# Designing a minibinder for an acyl-CoA thioesterase

The target is an acyl-CoA thioesterase from Alphaproteobacteria.

Target sequence: MDLTATQAQATGQEITLRTIAMPEDTNPAGDIFGGWLLSQMDLAAFARSSEFCGHRTVTAAVREMTFRKPVKVGDTVLIHTSIVKTGRTSMTLQVEAWRRHRQTAPEKVTEGIFIMVAVDDDGQPRPLNLREAAAAESV

Starting binder sequence: SREEVIRRLIRESVEAEGLDISEEVEEKLFEALLEAVNSGDSNRAPLPGGFYSKVYEGEIDGKTFFVEAVFLDGENETVVLVQVNRIS

Co-folded model of the target and the binder:
Amino acid sequence: MDLTATQAQATGQEITLRTIAMPEDTNPAGDIFGGWLLSQMDLAAFARSSEFCGHRTVTAAVREMTFRKPVKVGDTVLIHTSIVKTGRTSMTLQVEAWRRHRQTAPEKVTEGIFIMVAVDDDGQPRPLNLREAAAAESV
Amino acid sequence: SREEVIRRLIRESVEAEGLDISEEVEEKLFEALLEAVNSGDSNRAPLPGGFYSKVYEGEIDGKTFFVEAVFLDGENETVVLVQVNRIS
Repeated sequence: MDLTATQAQATGQEITLRTIAMPEDTNPAGDIFGGWLLSQMDLAAFARSSEFCGHRTVTAAVREMTFRKPVKVGDTVLIHTSIVKTGRTSMTLQVEAWRRHRQTAPEKVTEGIFIMVAVDDDGQPRPLNLREAAAAESV
Repeated sequence: SREEVIRRLIRESVEAEGLDISEEVEEKLFEALLEAVNSGDSNRAPLPGGFYSKVYEGEIDGKTFFVEAVFLDGENETVVLVQVNRIS
């Protein structure tokens, strides 16, 4: 009961990070650096994956990044994450960055797939310790 | 290919930033970025999480551009994001 409800809740999409784009994060054109936004997305992926598996995680790959809209100073940035697949040591996360300007609905600005890997204290990949992982393939 | 990925990321950024530039300027941006990516010199800036960036700032057809490419450090240095801005 508790384990099943916890697994379903722990993998679904949720807001994992909320922050504000600040002037110090701007490039020479006055727009927010893409690297800053990516760093926020990566931090959210780390937070979500490490909470899910109970271990420190590292980013092994980032794929299918799509840049839709720029982020401007003063925007609220909302990072949504979901865990869409797990392997022996890895977690595949859908990560979405949304901006919110005060009077409009949030709009997606960037998204990507983050492959996160659980690691031990020596930085070596380790099993997720998900004893029931095989049940996720019933479909 | 790596080049096809870089071209796609440039095009997506140009569209997202609303830049009105020709295909010739897009191609020149690609070649400038590819040269910066392939230089292998020490002009990269580290970012958290094992990422780093390389930047190009320069003039193409009388207009000044700033281009940021973000990489995940590793065996094949994967370009994960490109941002193109016109400073003028």

Every structure and binding effect described here is computed rather than measured.

## 1. What does p.Glu68Ser do?

Prediction: The candidate ranks far worse than its parent, the starting binder, and cannot be placed reliably. Binder Glu68, on strand 3, hydrogen-bonds to the backbone of target Gly34 and Gly35. Serine is probably too short to reach.

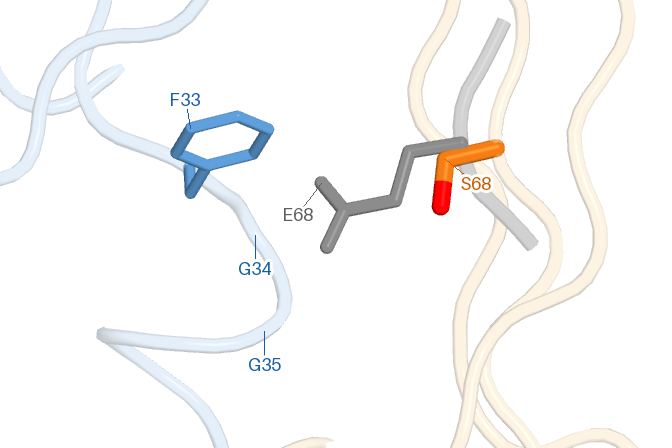
p.Glu68Ser overlaid on the parent's pose, with the old side chain gray, the new one orange and target Phe33, Gly34 and Gly35 blue. Each close-up shows one of several predicted models, with close polar atoms joined by dashes; some don't hold up in repeat predictions, and the text doesn't count them.

## 2. How does p.Ser13Phe + p.Glu57Ala + p.Val80Leu fare?

Prediction: It comes out far behind, with no dependable binding mode. In the parent, Ser13 rests against target Phe67, and Val80 against target Leu38 and Val62. Larger residues may crowd these spots, though no single change can be blamed.

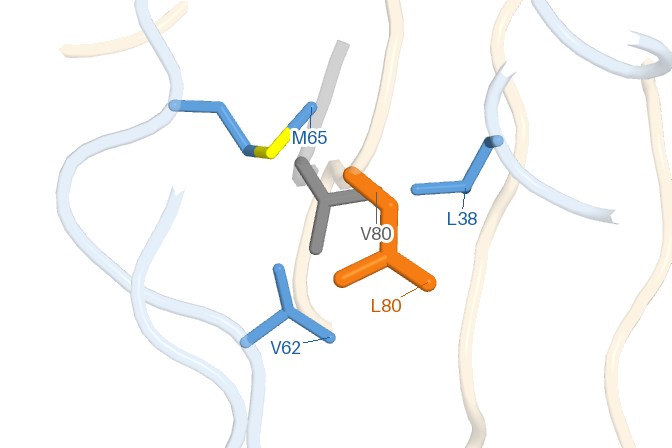
p.Val80Leu overlaid on the parent's pose, beside target Leu38, Val62 and Met65.

## 3. What follows from p.Leu47Tyr + p.Phe51Tyr + p.Leu72Ile?

Prediction: The modelled interface deteriorates. Binder Tyr47 reaches target Trp36 and Tyr51 hydrogen-bonds to target Asp42, but binder positions 72 and 13 lose their packing on target Ala61 and Phe67, respectively. The losses may outweigh the gains.

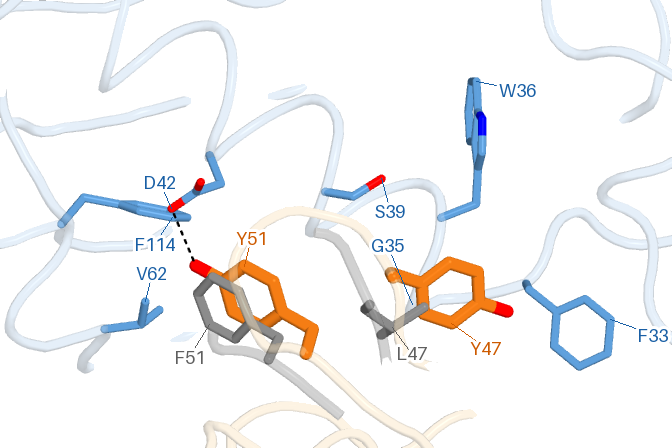
p.Phe51Tyr + p.Leu47Tyr near target Gly35, Trp36, Asp42 and Val62.

## 4. What about p.Pro48Tyr + p.Glu57Gln + p.Phe66Trp?

Prediction: These changes are expected to reduce affinity. Binder Trp66 meets the same target residues as phenylalanine, Asn27, Pro28 and Phe33, so its bulk seems to add little. Binder Tyr48 picks up target Leu43, while Glu68 slips off target Phe33. The contacts leave the cause unclear.

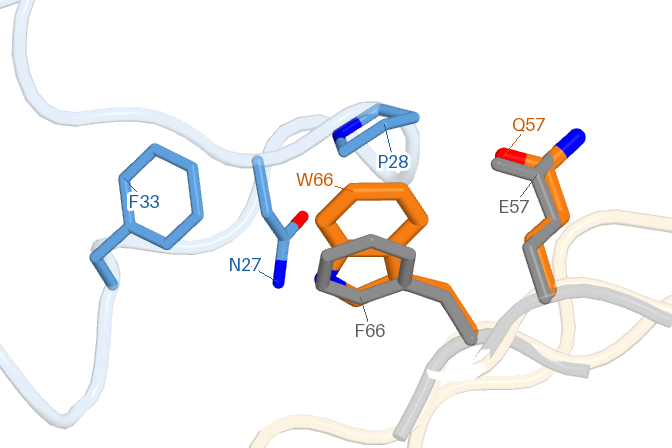
p.Phe66Trp + p.Glu57Gln beside target Asn27, Pro28 and Phe33.

## 5. How does p.Val82Trp affect the complex?

Prediction: It is predicted to destabilize the complex greatly, leaving no trustworthy arrangement. Binder Val82, on strand 4, only grazes target Phe67, so tryptophan may instead disturb the binder's own packing.

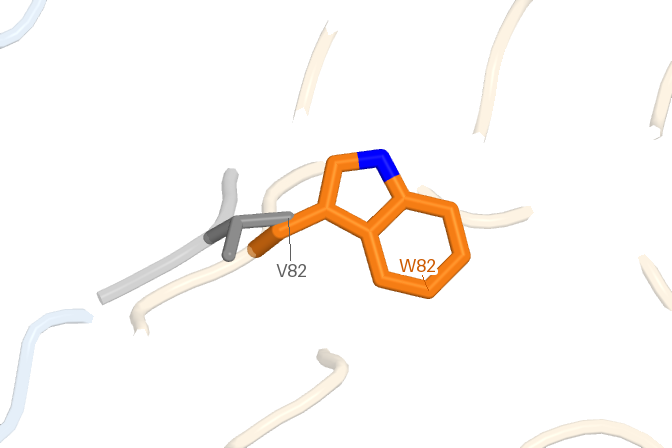
p.Val82Trp, with no target residue near enough to draw.

## 6. Where does p.Glu17Leu + p.Phe51Lys + p.Val80Pro rank?

Prediction: It ranks far worse, and its placement is uncertain. Binder Phe51 and Val80 both cover target Leu38 and Val62 in the parent. A charge on that hydrophobic patch or a proline within strand 4 could be responsible.

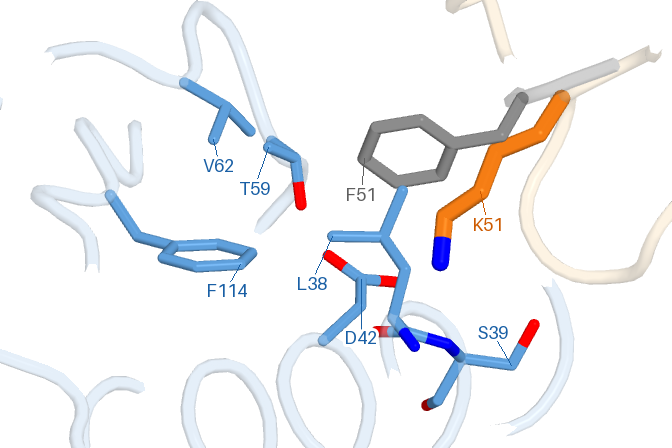
p.Phe51Lys overlaid on the parent's pose, near target Leu38, Asp42 and Val62.

## 7. What does p.Glu17Phe do?

Prediction: The change is expected to enhance affinity. Binder Glu17, on helix 1, sits close to the similarly negative target Asp31. Phenylalanine packs against that residue and still meets target Phe67 and Pro70, probably relieving repulsion while suiting these nonpolar neighbours. This candidate becomes the parent.

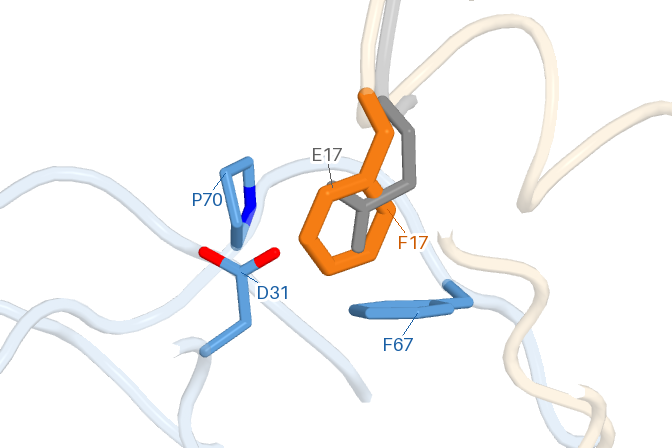
p.Glu17Phe with target Asp31, Phe67 and Pro70.

## 8. How does p.Glu68Tyr compare?

Prediction: The modelled interface deteriorates sharply. Tyrosine keeps the hydrogen bond to target Gly35 but loses that to Gly34, and binder Ala16, Gln83 and Asn85 each give up packing. Together with the serine result, this suggests that glutamate's reach and carboxylate particularly suit this exposed backbone.

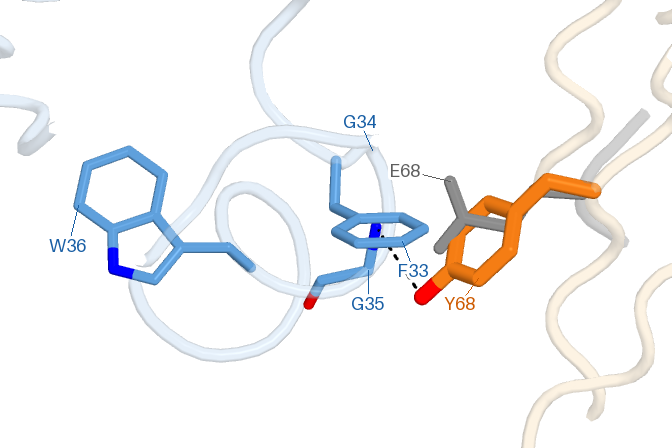
p.Glu68Tyr beside target Phe33, Gly34, Gly35 and Trp36.

## 9. What comes of p.Pro48Leu + p.Glu75Ala + p.Val82Ser?

Prediction: The candidate falls far behind, without a convincing docked structure. None of the replaced residues has much contact with the target, so the cause may lie in the binder's fold.

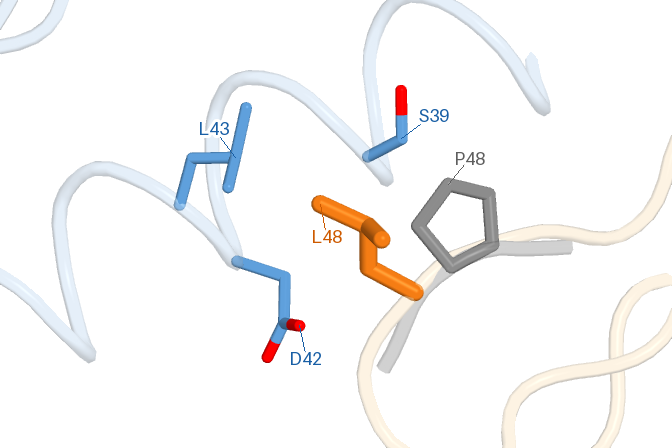
p.Pro48Leu near target Ser39, Asp42 and Leu43.

## 10. What about p.Arg8Ala + p.Gln83Lys + p.Asn85Glu?

Prediction: A large reduction in affinity is expected. Binder position 8 loses its hydrogen bond to the backbone of target Met65, and position 83 loses its hold on target Gly34 and Phe67. Binder Glu85 trades a hydrogen bond with target Asp31 for a probably repulsive pairing of negative charges.

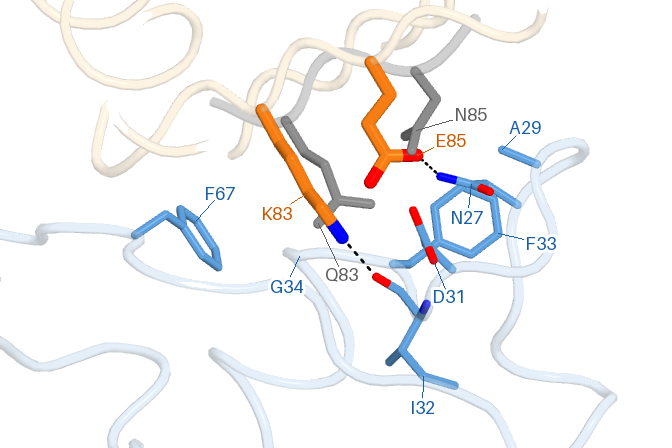
p.Gln83Lys + p.Asn85Glu among target Asn27, Asp31, Ile32, Gly34 and Phe67.

## 11. What does p.Gln83Lys do alone?

Prediction: It ranks worse. Lysine forms a salt bridge with target Asp31 but abandons glutamine's hydrogen bonds to the backbone of target Ile32 and Gly34, along with packing on Phe67. An amide both donates and accepts hydrogen bonds, which likely fits this backbone better.

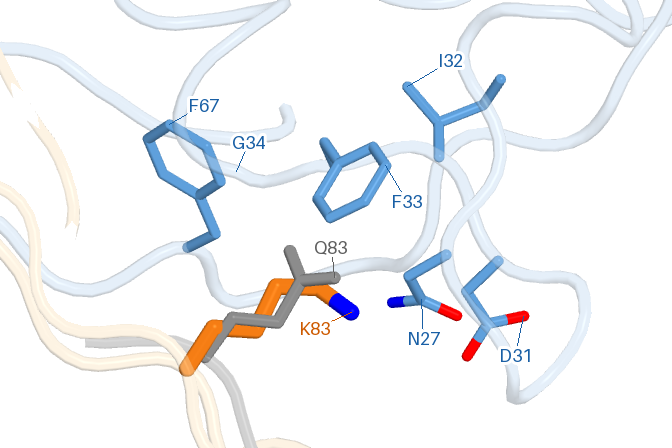
p.Gln83Lys with target Asp31, Ile32, Gly34 and Phe67.

## 12. How does p.Glu12Ser + p.Val55Phe + p.Val82Ile fare?

Prediction: The modelled interface improves. Binder Phe55, on strand 2, reaches target Phe33, where valine makes no lasting contact. Binder Ser12 exchanges a hydrogen bond to the backbone of target Phe67 for packing on Thr66, while Ile82 remains peripheral.

Elsewhere, target Glu64 gains packing from binder Val5 and Leu9 and a salt bridge from Arg8, although binder Glu68 leaves target Phe33. The aromatic contact and a better seated helix may both contribute, but neither is tested alone. All three changes pass into the new parent.

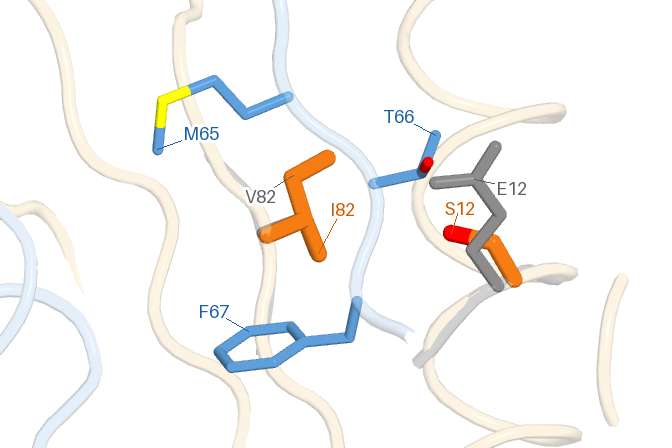
p.Glu12Ser + p.Val82Ile near target Met65, Thr66 and Phe67.

## 13. Where does p.Glu57Arg + p.Val79Thr + p.Asn85Thr rank?

Prediction: It is roughly level, so the parent stays. Binder Thr85 keeps the hydrogen bond to target Asn27 but not to Asp31, and positions 57 and 79 still only brush the target. New contacts from binder Phe51 to target Thr59 and from Gln83 to target Asn27 may compensate.

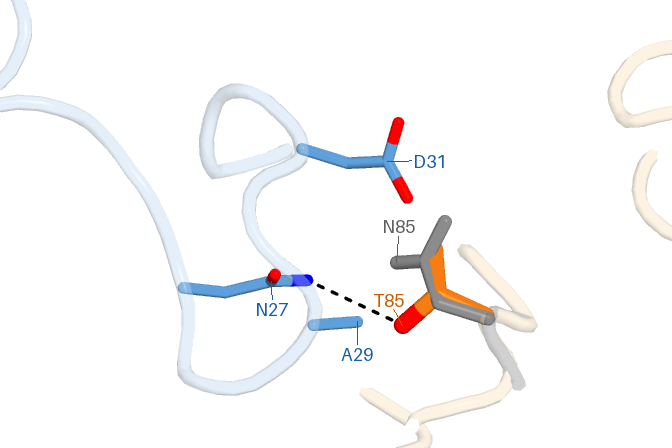
p.Asn85Thr beside target Asn27, Ala29 and Asp31.

## 14. What follows from p.Phe51Leu + p.Glu57Arg + p.Glu68Val?

Prediction: Strong destabilization of the complex is predicted, and no reliable orientation emerges. Valine's side chain cannot hydrogen-bond to target Gly34 and Gly35, a plausible cause given the other results at binder position 68. Losing the ring of binder Phe51 may also matter.

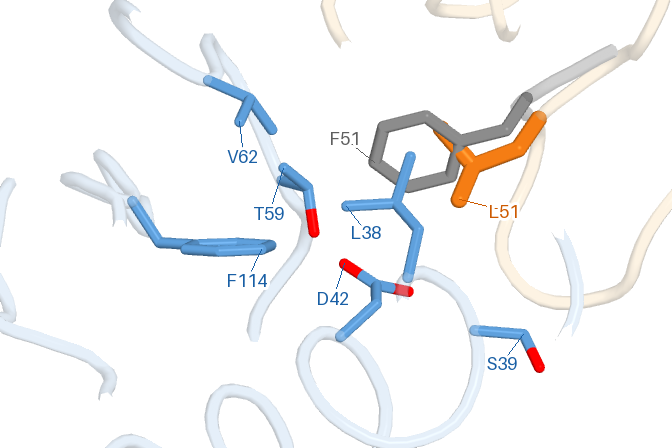
p.Phe51Leu near target Leu38, Asp42 and Val62.

## 15. How does p.Ala16Trp compare?

Prediction: It comes out behind. Tryptophan keeps contact with target Arg68 but meets Thr66 in place of Phe67. Binder Phe17 gains packing, yet Ser12 loses target Thr66 and Gln83 its hydrogen bond to target Gly34. The large ring seems to shift the binder's seating.

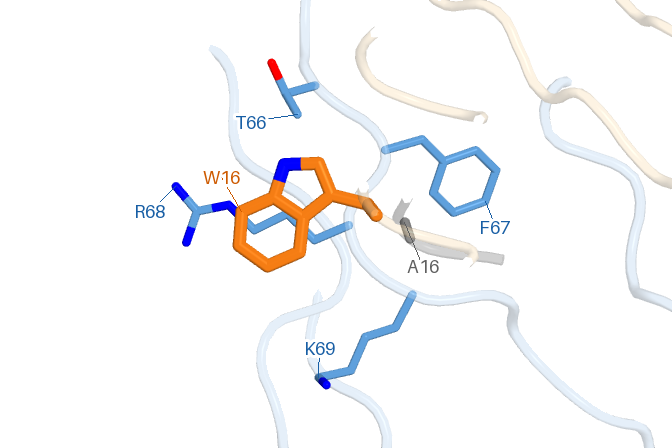
p.Ala16Trp with target Thr66, Phe67, Arg68 and Lys69.

## 16. What comes of p.Arg8Tyr + p.Ser12Tyr + p.Leu72Pro?

Prediction: The candidate ranks far worse. Binder Tyr12 adds contact with target Phe67, but helix 1 loses its salt bridge and packing at target Glu64. Binder Pro72 lets go of target Ala61 and may distort strand 3, while Val80 loses target Leu38.

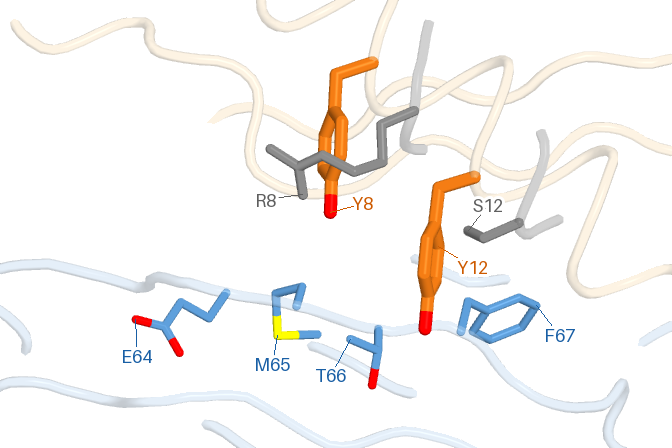
p.Ser12Tyr + p.Arg8Tyr along target Glu64, Met65, Thr66 and Phe67.

## 17. What does p.Leu9Ile do?

Prediction: It is expected to reduce affinity. Binder Leu9 spans target Glu64 and Thr66, whereas isoleucine meets only Glu64. Branching closer to the backbone probably costs it that reach.

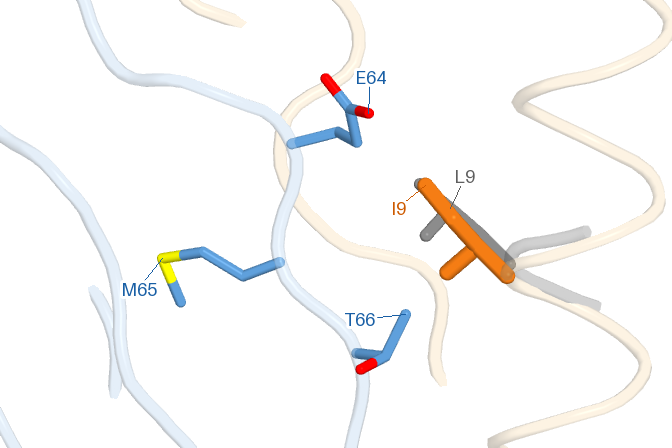
p.Leu9Ile beside target Glu64, Met65 and Thr66.

## Which design ranks best overall?

Candidate 12, carrying p.Glu12Ser + p.Glu17Phe + p.Val55Phe + p.Val82Ile, ranks far better than the start, and its interface is predicted with confidence.

Final binder sequence: SREEVIRRLIRSSVEAFGLDISEEVEEKLFEALLEAVNSGDSNRAPLPGGFYSKFYEGEIDGKTFFVEAVFLDGENETVVLIQVNRIS

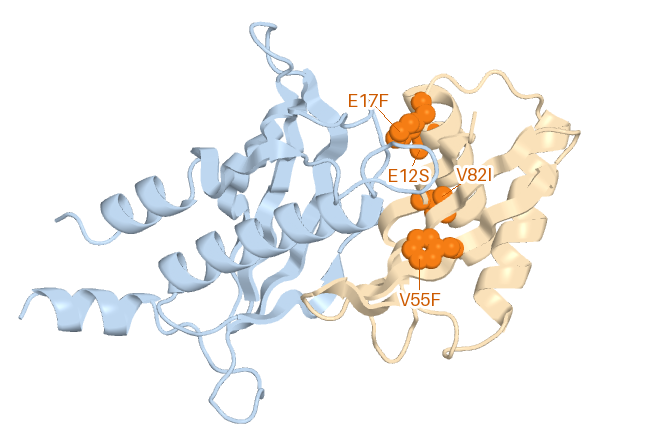
The final complex, with the target pale blue, the binder pale orange and side chains that differ from the start as orange spheres.

## What does this target want from a binder?

The predictions favor polar side chains matched to the target's backbone: binder Glu68 for target Gly34 and Gly35, and binder Gln83 for target Ile32 and Gly34. Near target Asp31 they favor uncharged residues, with phenylalanine at binder position 17 and asparagine, or perhaps threonine, at 85.

Around these, the favored design packs hydrophobic groups: binder Phe55 and Phe66 against target Phe33, and binder Phe51 and Val80 against target Leu38 and Val62. Helix 1 follows the target loop from Glu64 to Arg68, using a positive Arg8, the reach of Leu9 and small residues at 12 and 16.

The predictions argue against replacing binder Glu68, placing lysine at 83, or putting tryptophan at 16 or 82. Less directly, combined changes warn against an acid at 85 and new prolines in the strands. An added contact seems a poor trade when it costs a hydrogen bond to the backbone around target Gly34.